The starting design is a 90-residue helical minibinder that lies across helices and strands of its target, a NIPSNAP domain-containing protein.

Target sequence: MVTCVIHYRVDADKLAEFEQYAKLWISLVNKFGGQHQGYFLPSEGDNNLAIAMFTFASLAKYEEYRNASFADEDCQAAFEYAKQTKCIQSYRRSFMRPVFGE

Starting binder sequence: SNAAAALRTLRRLRRIVKKADKAVRLGREPEEDEDKEMVEHLMYLPRDVRKFMIKQLKEMEKEAKKADGKEAKKLGEKGEFLVEMMMRLQ

In silico complex, binder last:
Amino acid sequence: MVTCVIHYRVDADKLAEFEQYAKLWISLVNKFGGQHQGYFLPSEGDNNLAIAMFTFASLAKYEEYRNASFADEDCQAAFEYAKQTKCIQSYRRSFMRPVFGE
Amino acid sequence: SNAAAALRTLRRLRRIVKKADKAVRLGREPEEDEDKEMVEHLMYLPRDVRKFMIKQLKEMEKEAKKADGKEAKKLGEKGEFLVEMMMRLQ
Repeated sequence: MVTCVIHYRVDADKLAEFEQYAKLWISLVNKFGGQHQGYFLPSEGDNNLAIAMFTFASLAKYEEYRNASFADEDCQAAFEYAKQTKCIQSYRRSFMRPVFGE
Repeated sequence: SNAAAALRTLRRLRRIVKKADKAVRLGREPEEDEDKEMVEHLMYLPRDVRKFMIKQLKEMEKEAKKADGKEAKKLGEKGEFLVEMMMRLQ
């Protein structure tokens, strides 16, 4: 299994827009066979930090999702929303091995 | 012209994605140039995503060579959309 972790720098004045973006994308990851583990937005502390986490069975399955997403109208619309609102200032993506409890 | 500009855009984008793939393959930092930030973001993608992007950009270039200026401009914009979307989305 592989977990994609994204650290976002968000515009603190556009957290409502980023929240809307997050809602759009949770279902999209699930649509393409991922398991979205949630978006985490600022509550107390750093008002520019958001985190997203989602898991695929393998890196190959993640790659299939990303390649298919280019032609998907809902994925295109979510990207256009983020582009138009400019709620995301920067991002960093890591592919990590999840560890679960016994 | 719109066609010439679109072809330059598509060729530049494909070169940038190829730079990122080469940097990962060779374990090297991106070059200090105007494309550095894009190359860095593309290096975070898995290799088969970059390969897909290269293939798509190459097909768009082939289509742009056959198209009129208006359609070629749309293909240039589609290439930009591909790179931005794949780079910034989950």

The binder's fourth helix sets F81, L82 and M85 against a patch around target F70 and F79, and its tail, L89 and Q90, reaches target W25. Binder P46, in the loop between the second and third helices, sits among target L59, Y62, E63 and F95. All structures here, and all calls on whether a mutation helps, hurts or leaves binding alone, are computed rather than measured. Each design is compared with the parent sequence, the best one up to that point.

The R88D mutant looks like a wash for predicted binding. Aspartate keeps this fourth-helix position against target F79 and Y91 and adds a hydrogen bond to Y91. The sign of the charge seems to matter little here, and the parent sequence stays.

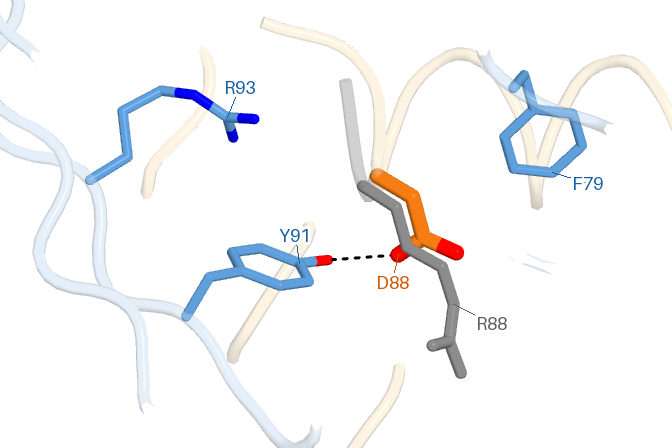
R88D, with the old side chain in gray, the new one in orange, and target F79, Y91 and R93 in blue. These views use one predicted model apiece and draw its polar contacts as dashes; some don't hold up in repeat predictions, and the text doesn't count them.

For binding to the target, F81R is predicted to be very harmful. Phenylalanine lies against target F70, Q76, F79 and E80, whereas the arginine design cannot be placed reliably. A charged side chain is probably a poor substitute for a ring between two target aromatics.

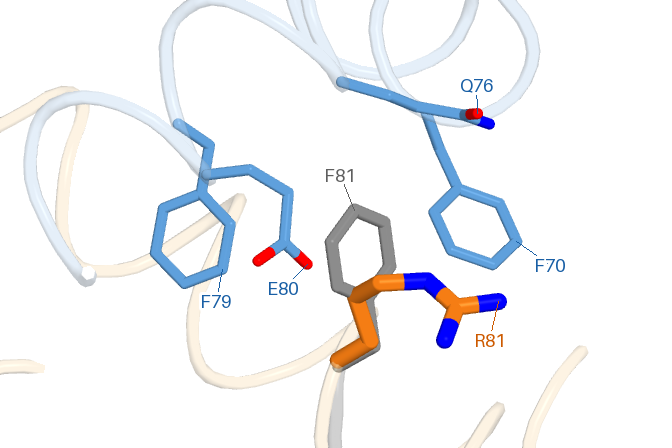
F81R, laid onto the parent's pose, with target F70, Q76, F79 and E80.

Carrying L45Y, the binder is expected to bind far less well than the parent sequence. This loop leucine only grazes target R66 and R93, yet tyrosine leaves the binding mode uncertain. Such light contacts do not explain the loss, though the ring may lack room.

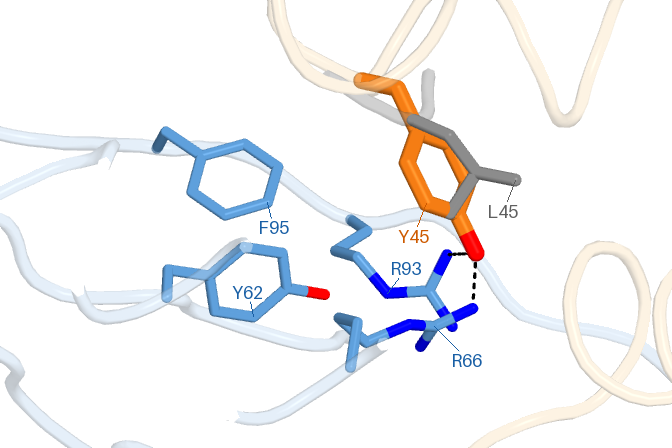
L45Y beside target Y62, R66, R93 and F95.

Binding-wise, the L82W design is modelled as impaired. Leucine rests on target F70, and with tryptophan no dependable arrangement emerges. The larger side chain may fit poorly there, and L82 stays.

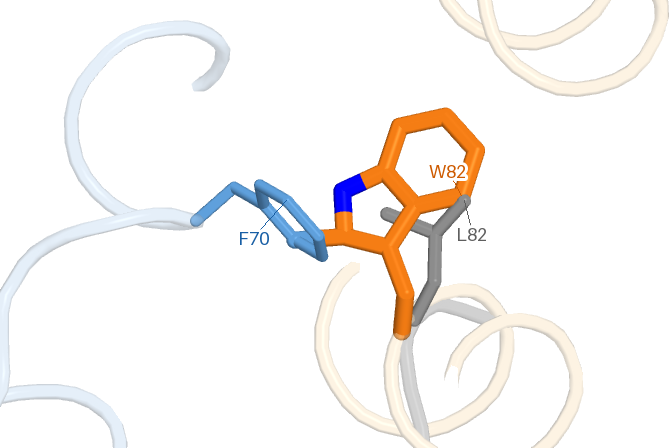
L82W beside target F70.

Flag on F52Q+K78R+R88M: possibly no change in predicted affinity. In the third helix, Q52 keeps target N67 but gives up F70, while R78 still meets target F70 and M88 still meets F79 and Y91. Elsewhere, binder L89 gains target C75, binder M60 leaves F70, and binder D48 loses its backbone hydrogen bond to E63. Gains and losses may cancel, and none of the mutations is kept.

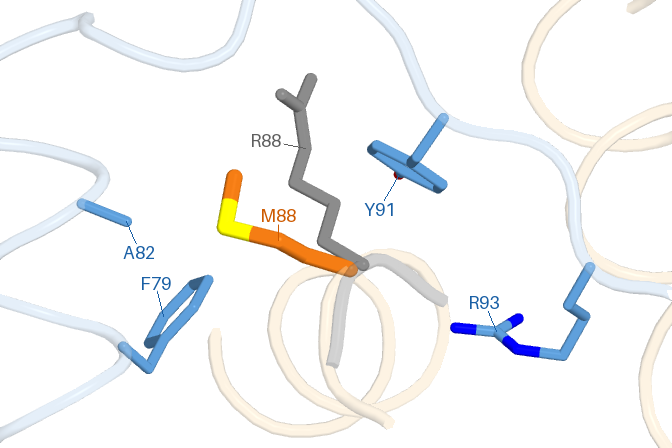
R88M with target F79, A82, Y91 and R93.

The R88L mutant looks like an improvement in predicted binding. Leucine retains target F79 and Y91 and also reaches target I88, while binder L89 picks up target C75. A branched, nonpolar side chain seems to suit this hydrophobic patch, and shape may count too, since methionine brought no net gain alongside other mutations. R88L enters the parent sequence.

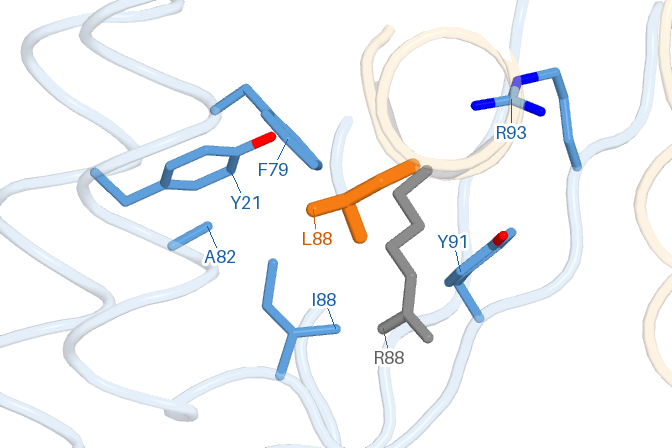
R88L among target Y21, F79, A82, I88, Y91 and R93.

For binding to the target, Q90M is computed to be inconsequential. In this parent, the terminal glutamine touches target I6, W25, V29, Y39 and F54. Methionine keeps those contacts but loses hydrogen bonds to target H36 and Y39 and a backbone bond to Y65. A better match to the largely nonpolar pocket may offset the lost bonds. The mutation is not kept.

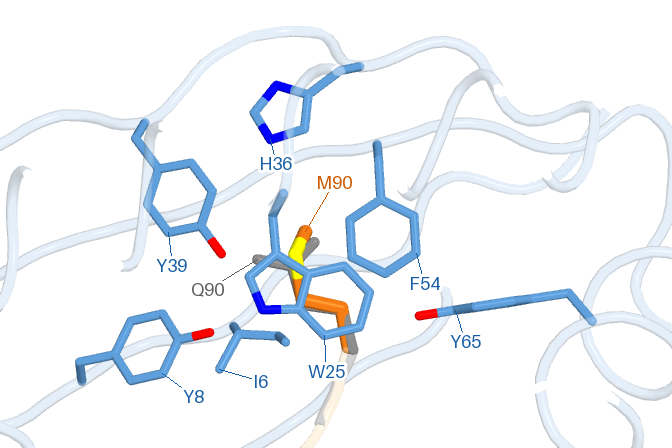
Q90M with target I6, W25, H36, Y39, F54 and Y65.

Carrying M87Y, the binder falls below the parent sequence in predicted binding. The backbone of this fourth-helix methionine hydrogen-bonds to target Y91 and R93, and tyrosine keeps only the Y91 bond. Binder L45 also loses R93. Despite new contacts elsewhere, the ring may disturb how the helix meets the target strand.

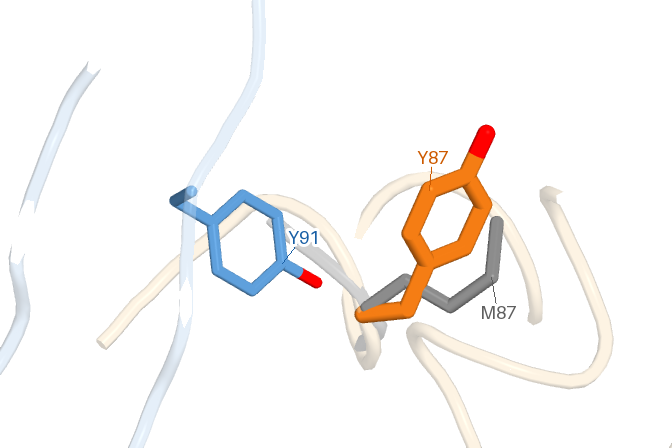
M87Y beside target Y91.

Binding-wise, the E84D design is modelled as essentially unchanged. The shorter acid, on the fourth helix, still touches target F79 but loses the salt bridge to target K83, suggesting that the bridge adds little. E84 stays.

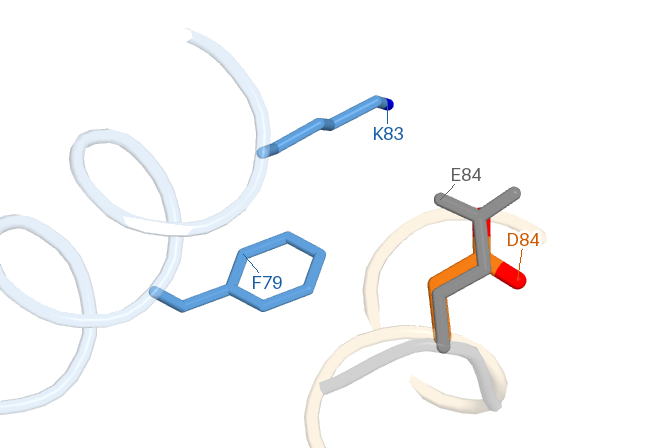
E84D with target F79 and K83.

Flag on Q90P: a large predicted affinity gain. Proline gives up the hydrogen bonds to target H36 and Y39 and some packing, but keeps target W25 and F54 and the backbone bonds to Y62 and Y65. The contacts alone do not explain the gain. Proline's ring may hold the tail in its bound shape, as flexible glutamine and methionine cannot. Q90P is carried forward.

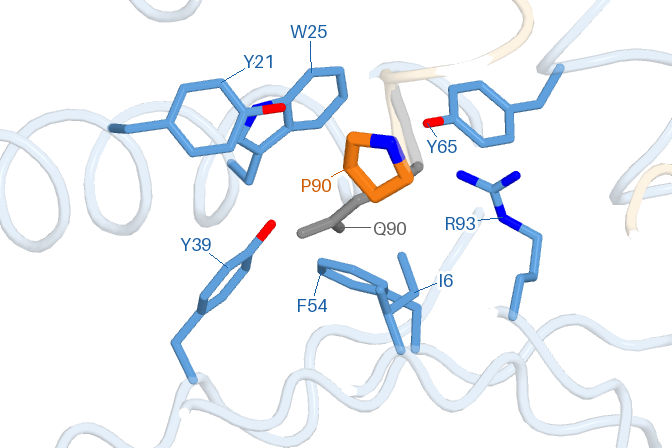
Q90P with target I6, W25, Y39, F54 and Y65.

The H41R+P46A+E84K mutant looks like a long step backward in predicted binding. In the parent, binder H41 hydrogen-bonds to target Y91, P46 nestles among target L59, Y62, E63 and F95, and E84 pairs with target K83. The mutant has no trustworthy placement. Lost proline packing or repulsion from K83 could contribute, but no single mutation can be blamed.

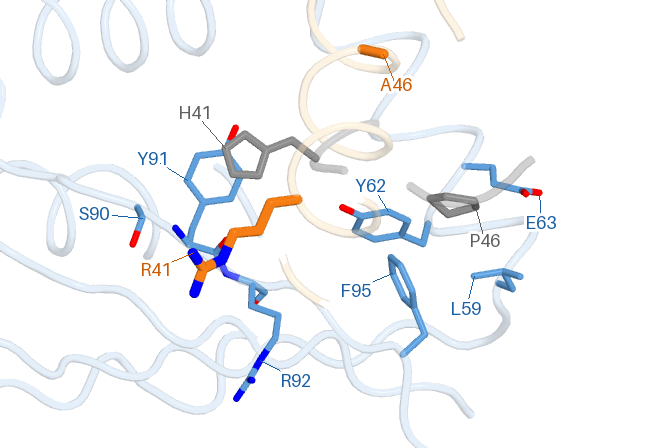
P46A and H41R, laid onto the parent's pose, with target L59, Y62, E63, Y91 and F95.

For binding to the target, L82R is predicted to be harmful. Arginine still touches target F70, but binder M60, K78 and F81 lose that ring as M53 and M86 gain it. Taken with L82W, this suggests that leucine's compact shape suits the cluster around F70.

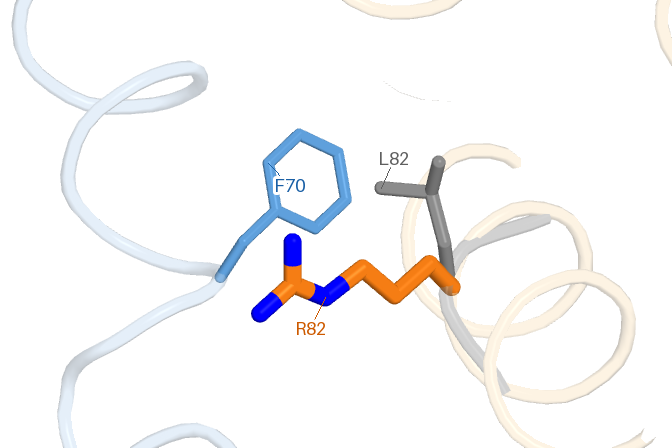
L82R beside target F70.

Carrying L89S, the binder is expected to bind better than the parent sequence. Serine loses leucine's contacts with target C75 and F79, while keeping W25 and the backbone hydrogen bonds to R66 and R93. No new contact accounts for the gain, though this tail position may work mainly through its backbone. L89S is kept.

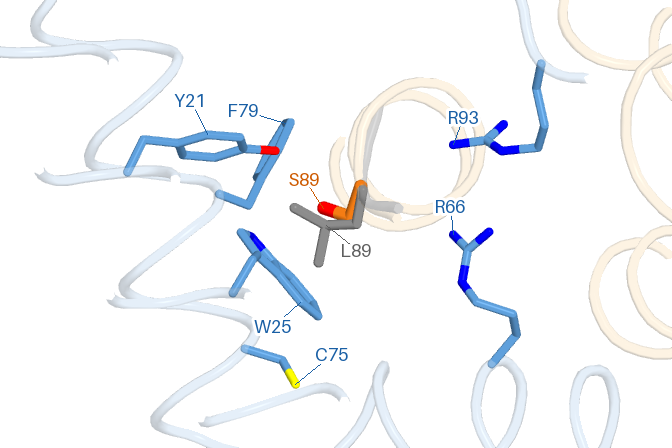
L89S with target W25, R66, C75, F79 and R93.

Binding-wise, the K78R+L82M+E84W design is modelled as impaired. R78 and M82 stay on target F70, and W84 stays on target F79 without the salt bridge to K83. Binder H41, F81 and L88 lose packing against target Y91, F70 and F79, respectively. That loosening may explain the decline, but the mutations' shares cannot be separated.

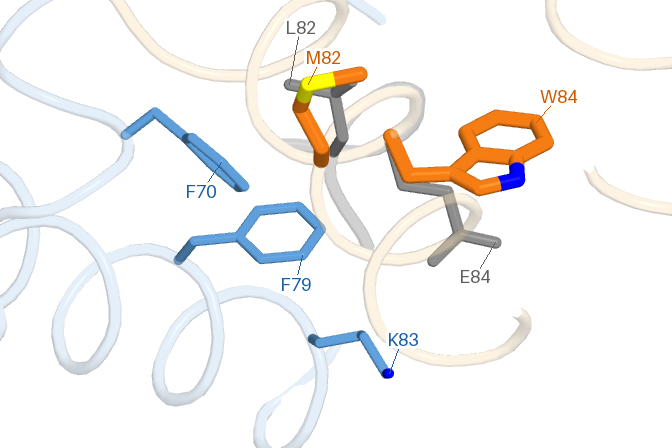
E84W and L82M with target F70, F79 and K83.

Flag on Y44Q+D48G+M86G: a predicted affinity gain. In the second helix, Q44 trades a hydrogen bond to target R92 for one to the backbone of R93. In the third, G48 removes a negative charge close to target E63 while preserving the backbone bond to it. G86 loses side-chain contact with target R66 but also keeps its backbone bond, and binder M85 adds another. Target F70 exchanges binder M60, K78 and F81 for V49 and M53. Relief of charge repulsion is plausible, though no mutation is tested alone, and all three join the parent sequence.

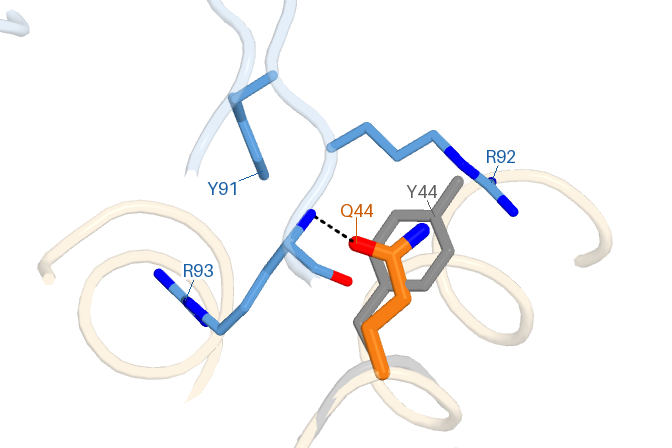
Y44Q with target Y91, R92 and R93.

The P46Y mutant looks like a major setback for predicted binding. Tyrosine touches the same target residues as proline, L59, Y62, E63 and F95, but binder G48 and V49 lose their hold on E63, and M53 leaves target F70. The bulkier, less constrained residue probably displaces the start of the third helix.

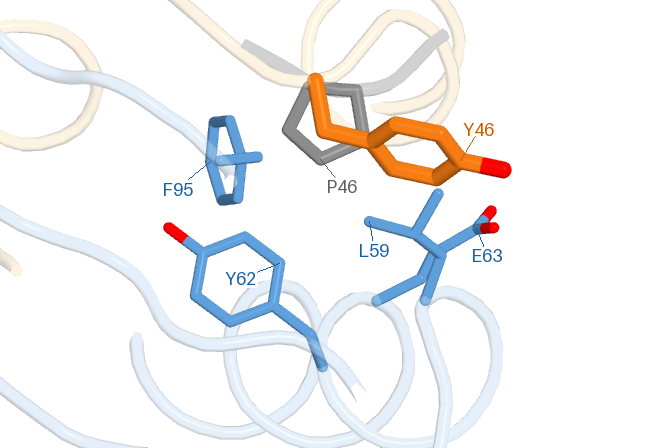
P46Y among target L59, Y62, E63 and F95.

For binding to the target, E84D on the current parent is computed to be inconsequential. This time aspartate keeps both target F79 and the salt bridge to K83, while binder M87 loses contact with target Y91. Either acid appears to serve, and E84 stays.

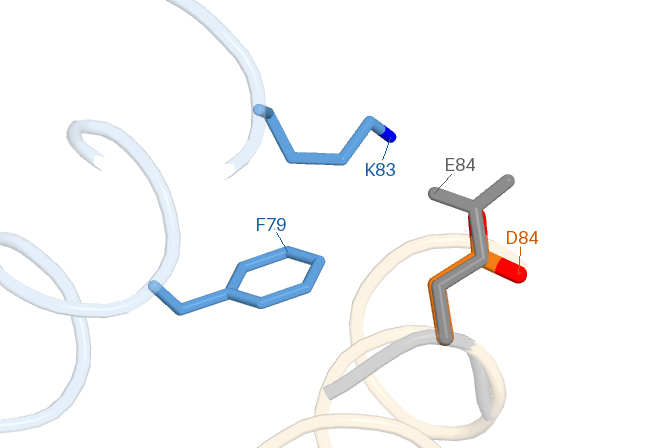
E84D beside target F79 and K83.

The best design overall carries Y44Q+D48G+M86G+R88L+L89S+Q90P. It is predicted to bind far better than the start, with a confidently modelled interface.

Final binder sequence: SNAAAALRTLRRLRRIVKKADKAVRLGREPEEDEDKEMVEHLMQLPRGVRKFMIKQLKEMEKEAKKADGKEAKKLGEKGEFLVEMGMLSP

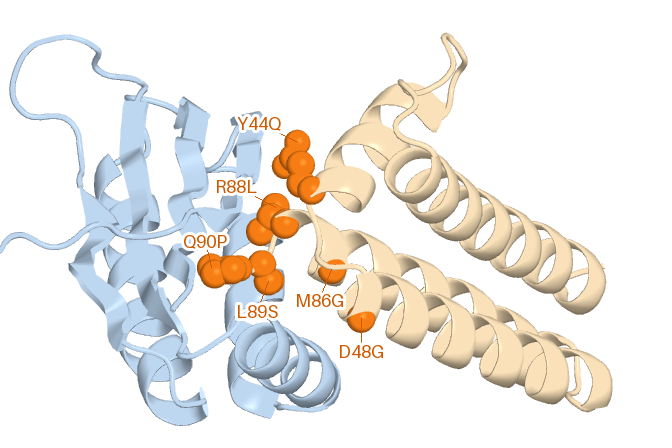
The final complex, with the target in pale blue, the binder in pale orange, and side chains that differ from the start as orange spheres.

Against this target, the predictions favor a nonpolar face of binder F81, L82, M85 and L88 over target F70, F79 and Y91. They also favor proline at binder position 46, against target Y62 and F95, and at 90, against target W25 and F54. Serine is preferred to leucine at 89, within a stretch from 85 to 90 whose backbone hydrogen-bonds to target Y62, Y65, R66 and R93. Binder Q44, G48 and G86 are favored as a set, and either acid suits 84. The predictions argue against large aromatics at binder positions 45, 46, 82 and 87, and against arginine at 81 or 82.